A binder for this calcium-binding protein faced a chemically mixed site. The surface was built mainly from β-strands and adjoining loops, and it placed aliphatic side chains, which favor burial, beside charged residues and backbone groups, which are costly to strip of water unless they find a polar partner. No binding was measured, and all structures and outcomes described here were computed predictions.

The target sequence was: MGVLDTAELEAMIEEATVDAYKDDEQLTGLFTMLEEHLGLPFTTAVLGVEITVDGIDLTPDGRIVALCSRGGMRQSIGILELPLPSSAPEGAEWIEAYRHWAG

The starting design, a helical minibinder of 86 residues, was: SSFREDLRDVVLEAHRMAGDSPEDFIAQTGFAILDLVEEHGVSADEAYRTVEELVRELGLFPDPALRRRVFELMAEIAEEIKRLDQ

Each design was made from, and compared with, the best one up to that point, termed the reference. Substitutions always refer to the binder.

The first design carried D24N/Q28I in helix 2. Binder Asp24 had lain near the like charge of target Glu81, and Gln28 had hydrogen-bonded to that glutamate's backbone. The pair merited attention because it improved predicted binding, and it became the reference. Asn24 hydrogen-bonded to target Glu81 and the Gly78 backbone, while Ile28 packed against target Val46, Leu47 and Ile77. Relief of repulsion and added nonpolar burial may both have contributed.

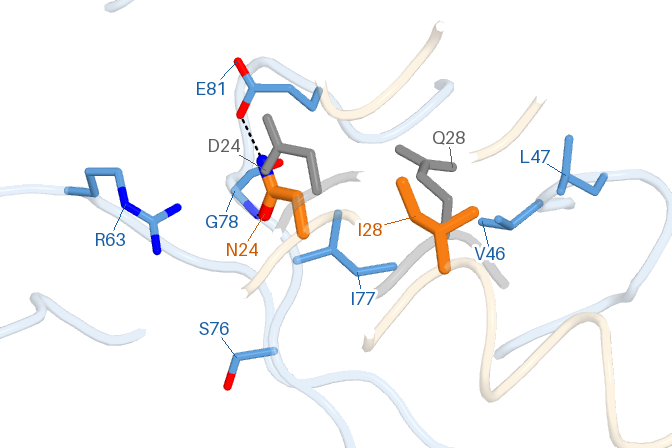
D24N/Q28I with target Val46, Leu47, Ile77, Gly78 and Glu81, showing old side chains in gray, new ones in orange and target residues in blue. Here and below, any dashes link polar atoms that lie close in one sampled model; the text goes by what most predictions agree on, which may be fewer bonds.

M17Y/N24H replaced a methionine resting on target Leu47 and Pro83, together with the asparagine bonded to target Gly78 and Glu81. When these were introduced, the predicted verdict was severe impairment. Tyr17 retained only the Leu47 contact, and His24 lay against Glu81 without either hydrogen bond. Either loss could have been responsible.

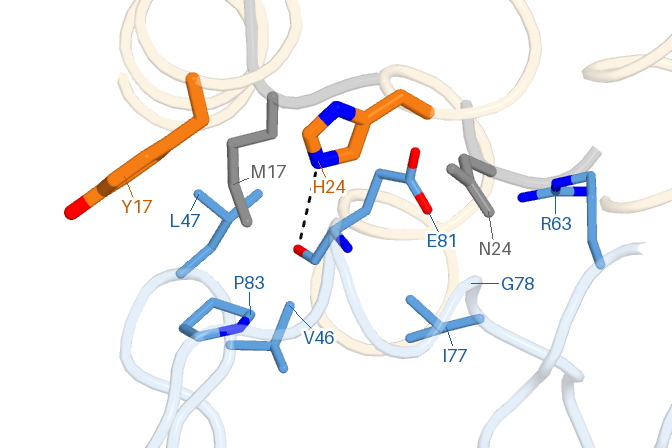
M17Y/N24H beside target Leu47, Gly78, Glu81 and Pro83.

In A14M/F31Y, the original alanine had grazed target Leu47, whereas the phenylalanine had nestled among target Ile51, Cys68, Ser69, Arg70, Met73, Gln75 and Ile77. Swapped into the reference, the pair greatly impaired modelled binding. The binder could not be placed on the target with confidence, so no contacts were available to explain the result.

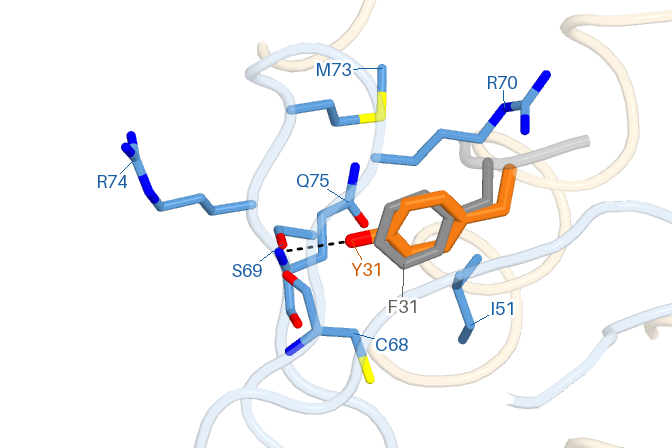
F31Y among target Ile51, Cys68, Ser69, Arg70, Met73 and Gln75.

G30Q/I77N altered binder Gly30, marginally in contact with target Met73, and binder Ile77, which reached from helix 4 to target Gln75. The predicted effect was that binding became neither stronger nor weaker, and the reference was retained. Gln30 packed against that glutamine and Asn77 hydrogen-bonded to it, perhaps an even exchange for the isoleucine contact.

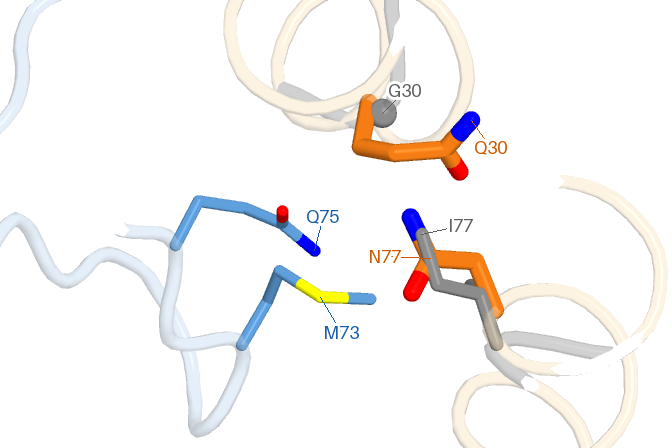
G30Q/I77N with target Met73 and Gln75.

E23Q/N24Y changed a glutamate at the fringe of target Arg63 and Ser76, and the asparagine linking target Gly78 and Glu81. The design was of interest because it hardly moved predicted binding, and it was not kept. Gln23 made no steady contact, while Tyr24 lay against target Ile77 and Glu81 and bonded to the latter's backbone. These interactions may have compensated for those of the asparagine.

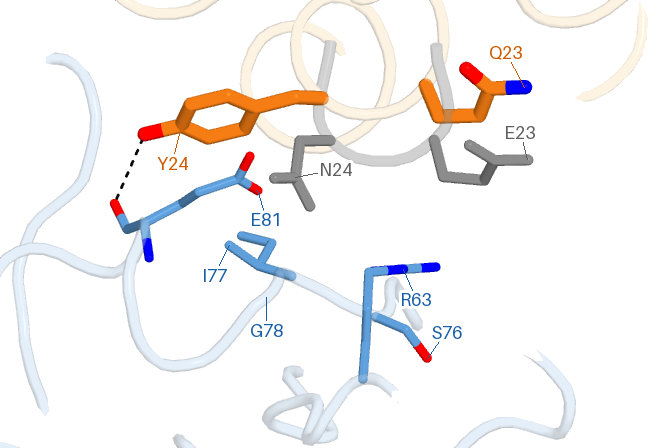
E23Q/N24Y near target Arg63, Ser76, Ile77, Gly78 and Glu81.

I77L exchanged the binder isoleucine lying on target Gln75 for its isomer. With this single substitution, the computed verdict was improved binding, and it joined the reference. Leu77 packed against target Met73 instead, and binder Leu84 regained a contact with the same methionine. Since the two isomers are similarly hydrophobic, the gain probably came from shape, with branching farther from the backbone giving a better fit.

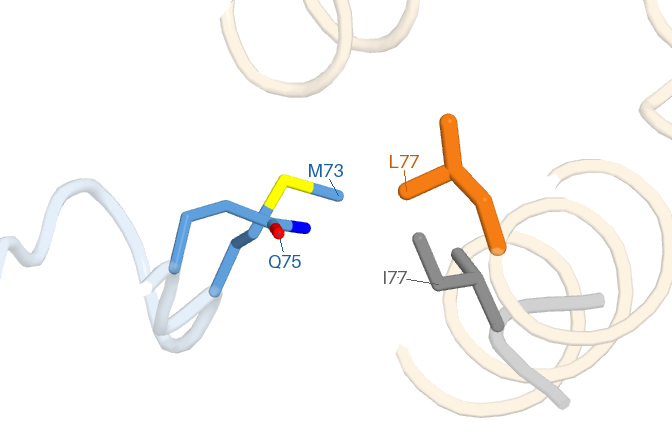
I77L beside target Met73 and Gln75.

A27S/F31L replaced an alanine lying on target Ile77 and the phenylalanine in the pocket lined by target Val49, Ile51, Cys68, Ser69, Arg70, Met73 and Gln75. Placed in the reference, the pair sharply reduced predicted binding. Ser27 hydrogen-bonded to target Gln75 and the Ser76 backbone, but Leu31 failed to reach target Val49, Ser69, Arg70 or Met73. An underfilled pocket was a plausible cause, although a cost from the serine could not be excluded.

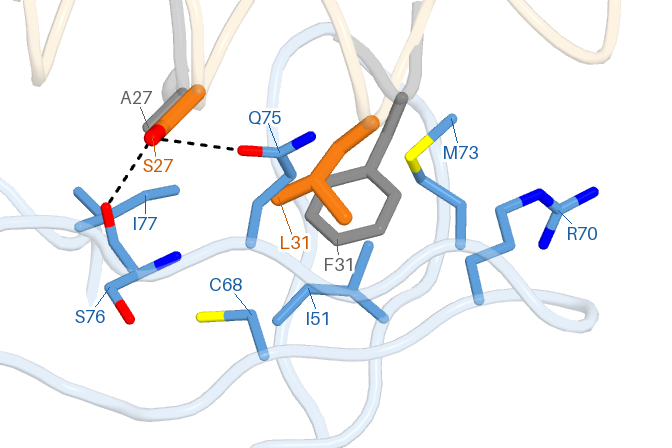
A27S/F31L among target Ile51, Cys68, Met73, Gln75, Ser76 and Ile77.

A27L/I28N changed two neighbors that both touched target Ile77, the isoleucine also covering target Leu47. The expected effect was much weaker binding. Leu27 met target Gln75, Asn28 only skimmed the aliphatic patch, and binder Asn24 lost its bond to target Gly78. A polar amide presumably suited the patch poorly, and the larger leucine may also have displaced the helix.

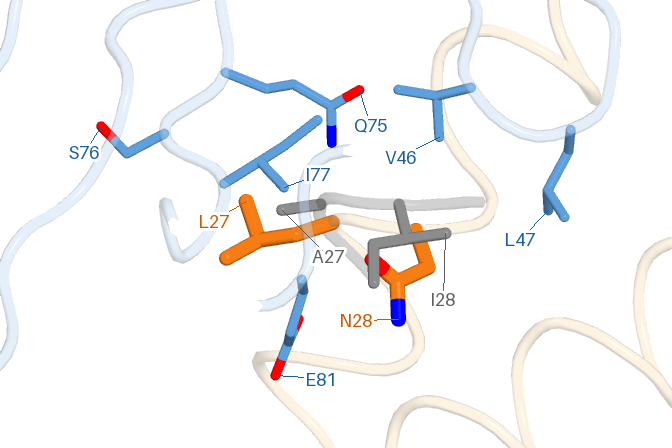
A27L/I28N with target Val46, Leu47, Gln75 and Ile77.

F31Y was next made alone, adding a hydroxyl to the ring seated between target Ile51, Cys68, Met73 and their neighbors. It deserved notice because it severely impaired predicted binding. Tyr31 kept the same packing partners and even hydrogen-bonded to the target backbone at Cys68, Ser69, Met73 and Gln75, so the contacts did not explain the loss. Possibly those bonds failed to repay the cost of dehydrating and accommodating the hydroxyl.

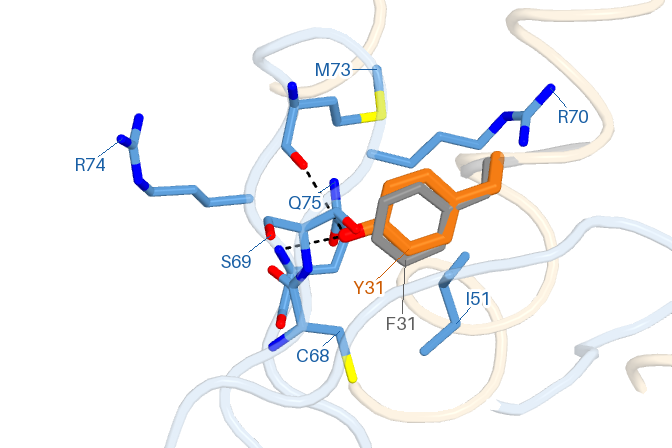
F31Y with target Ile51, Cys68, Ser69, Arg70, Met73 and Gln75.

E80M replaced a helix 4 glutamate that lightly brushed the target from Gly72 to Gln75. Once it was introduced, the modelled verdict was essentially no change, and the reference stood. Met80 packed against target Met73, but further nonpolar contact at this edge appeared to be worth little.

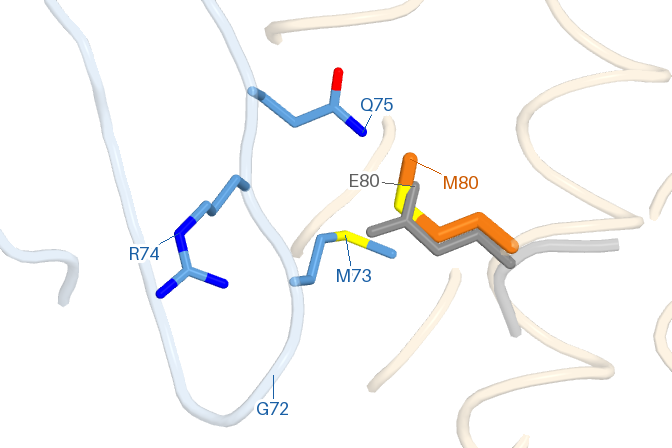
E80M alongside target Gly72, Met73, Arg74 and Gln75.

I28V/I81L altered one isoleucine packed against target Leu47 and Ile77 and another that scarcely reached target Met73. Swapped into the reference, the pair impaired predicted binding. Val28 touched target Val46, Leu47 and Ile77, and Leu81 settled against Met73, leaving no obvious loss of contact. The smaller valine may have buried the patch less completely, but its effect was not isolated.

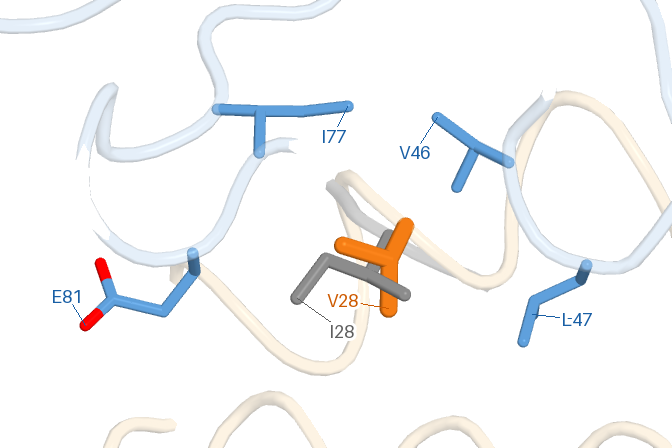
I28V near target Val46, Leu47, Ile77 and Glu81.

M17L/E80S changed the methionine then resting on target Pro83 and the glutamate bordering target Gly72 to Gln75. The predicted effect was weaker binding. Leu17 contacted target Leu47 instead, and Ser80 had no persistent partner. Loss of the Pro83 contact, also seen with tyrosine at binder position 17, offered one explanation, though both observations came from paired substitutions.

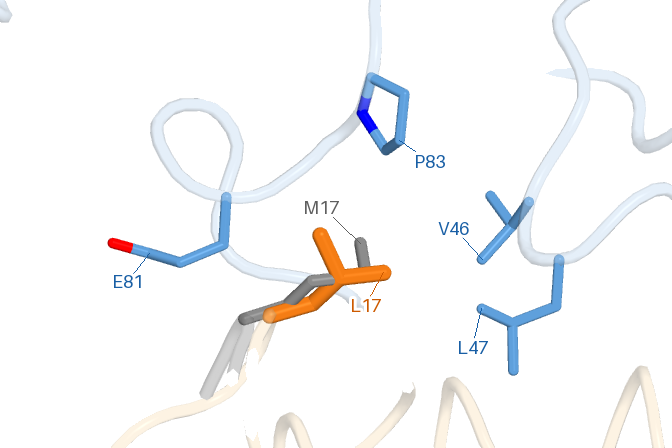
M17L with target Val46, Leu47, Glu81 and Pro83.

A14G/D35E shortened the alanine grazing target Leu47 and lengthened an aspartate that touched target Val49 and formed a salt bridge with target Arg70. The pair was noteworthy because it improved computed binding, and both substitutions were carried forward. Gly14 and Glu35 kept their predecessors' contacts, while binder Thr29 gained one with Leu47. A closer approach of the helices or a better salt-bridge geometry might account for the gain, but the contacts did not distinguish these possibilities.

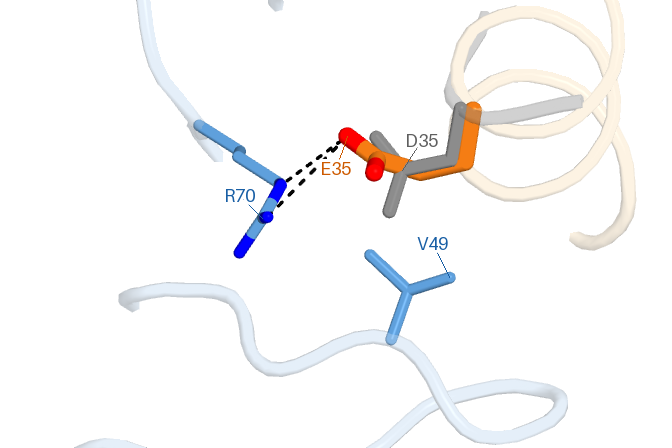
D35E beside target Val49 and Arg70.

L34P replaced a helix 2 leucine that lay against target Met73. With proline introduced, the predicted verdict was no appreciable change, and the leucine was retained. Pro34 made only glancing contact with the methionine, which suggested that this packing was dispensable. Proline usually destabilizes helices, however, so the apparent tolerance warranted caution.

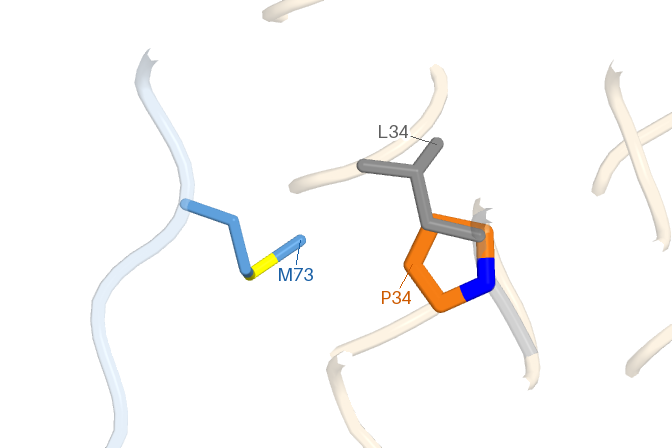
L34P next to target Met73.

G14I/I28F enlarged both the glycine near target Leu47 and the isoleucine covering target Leu47 and Ile77. Built into the reference, the pair greatly weakened modelled binding. Ile14 packed against Leu47, whereas Phe28 left it and lay on target Val46, Ile77 and Glu81. Binder Thr29 also lost target Leu47, and binder Phe31 lost target Val49, suggesting that the added bulk disturbed the seating of helix 2.

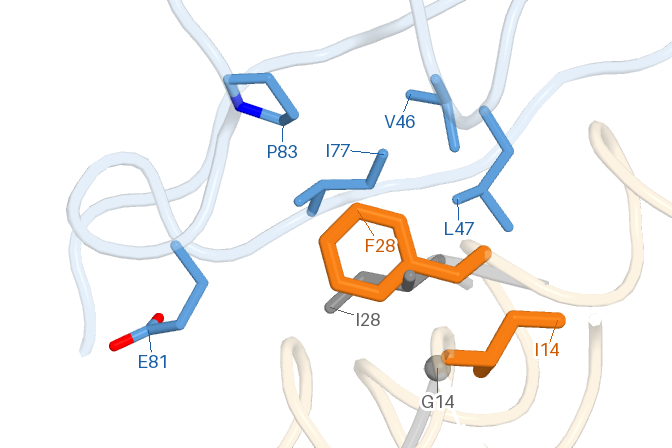
G14I/I28F among target Val46, Leu47, Ile77, Glu81 and Pro83.

T29A trimmed the threonine that leaned on target Leu47. The expected effect was binding of about the same strength, and the reference was unchanged. Ala29 hardly reached the leucine, so the threonine contact was probably not the main source of the earlier gain from A14G/D35E.

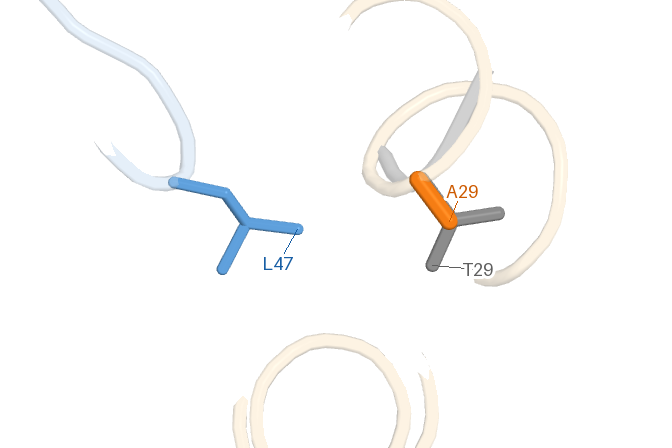
T29A beside target Leu47.

N24W/A32M replaced the asparagine bonded to target Gly78 and Glu81 and an alanine lying on target Leu47. The pair was instructive because it strongly impaired predicted binding. Trp24 covered target Ile77, Gly78 and Glu81 without hydrogen bonds, Met32 turned to target Val49, and binder Ala27 and Ile28 both lost target Ile77. Missing polar bonds or crowding by either new side chain could have been responsible.

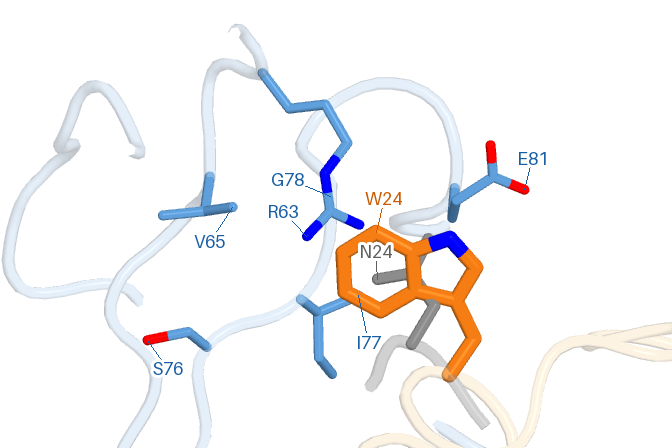
N24W with target Arg63, Ser76, Ile77, Gly78 and Glu81.

The best design overall combined A14G/D24N/Q28I/D35E/I77L. It had a confidently modelled interface and was predicted to bind far better than the starting design.

Its sequence was: SSFREDLRDVVLEGHRMAGDSPENFIAITGFAILELVEEHGVSADEAYRTVEELVRELGLFPDPALRRRVFELMAELAEEIKRLDQ

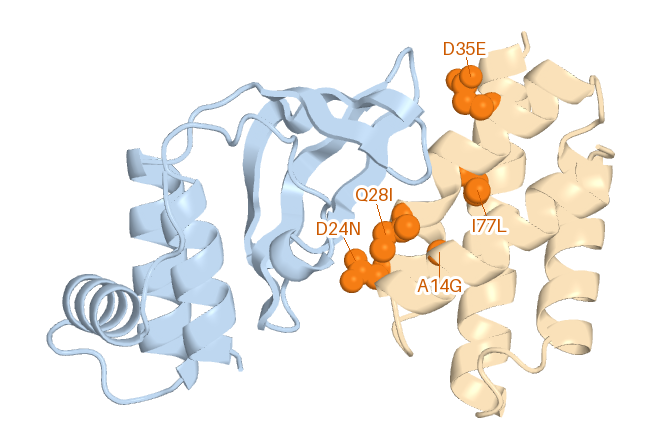
The whole final complex, with the target in pale blue, the binder in pale orange and side chains differing from the start as orange spheres.

Taken together, the predictions favored an interface carried by binder helix 2, with phenylalanine at position 31 in the pocket around target Ile51, Cys68 and Met73. Tyrosine there was sufficient for a large predicted loss, and the design containing leucine also fared very poorly. Binder position 28 was best served by isoleucine against target Leu47 and Ile77, as designs with polar, smaller or aromatic residues ranked lower. Position 24 appeared to want an uncharged hydrogen-bonding partner for target Glu81: asparagine was retained and tyrosine tolerated, whereas aspartate, histidine and tryptophan occurred in poorer designs. An acid at position 35, glutamate in the best design, paired with target Arg70. The preferences at positions 24, 28 and 35 all rested on paired substitutions.

Around this core, the predictions favored leucine at binder position 77 against target Met73 and, less certainly, methionine at position 17 reaching target Pro83 and small residues at positions 14, 27 and 32. Binder positions 29, 34 and 80 each accepted a single substitution with little effect. The features to avoid were a like charge beside target Glu81, polar groups in the phenylalanine pocket or on the aliphatic patch, and added bulk where the helices lay closest to the target.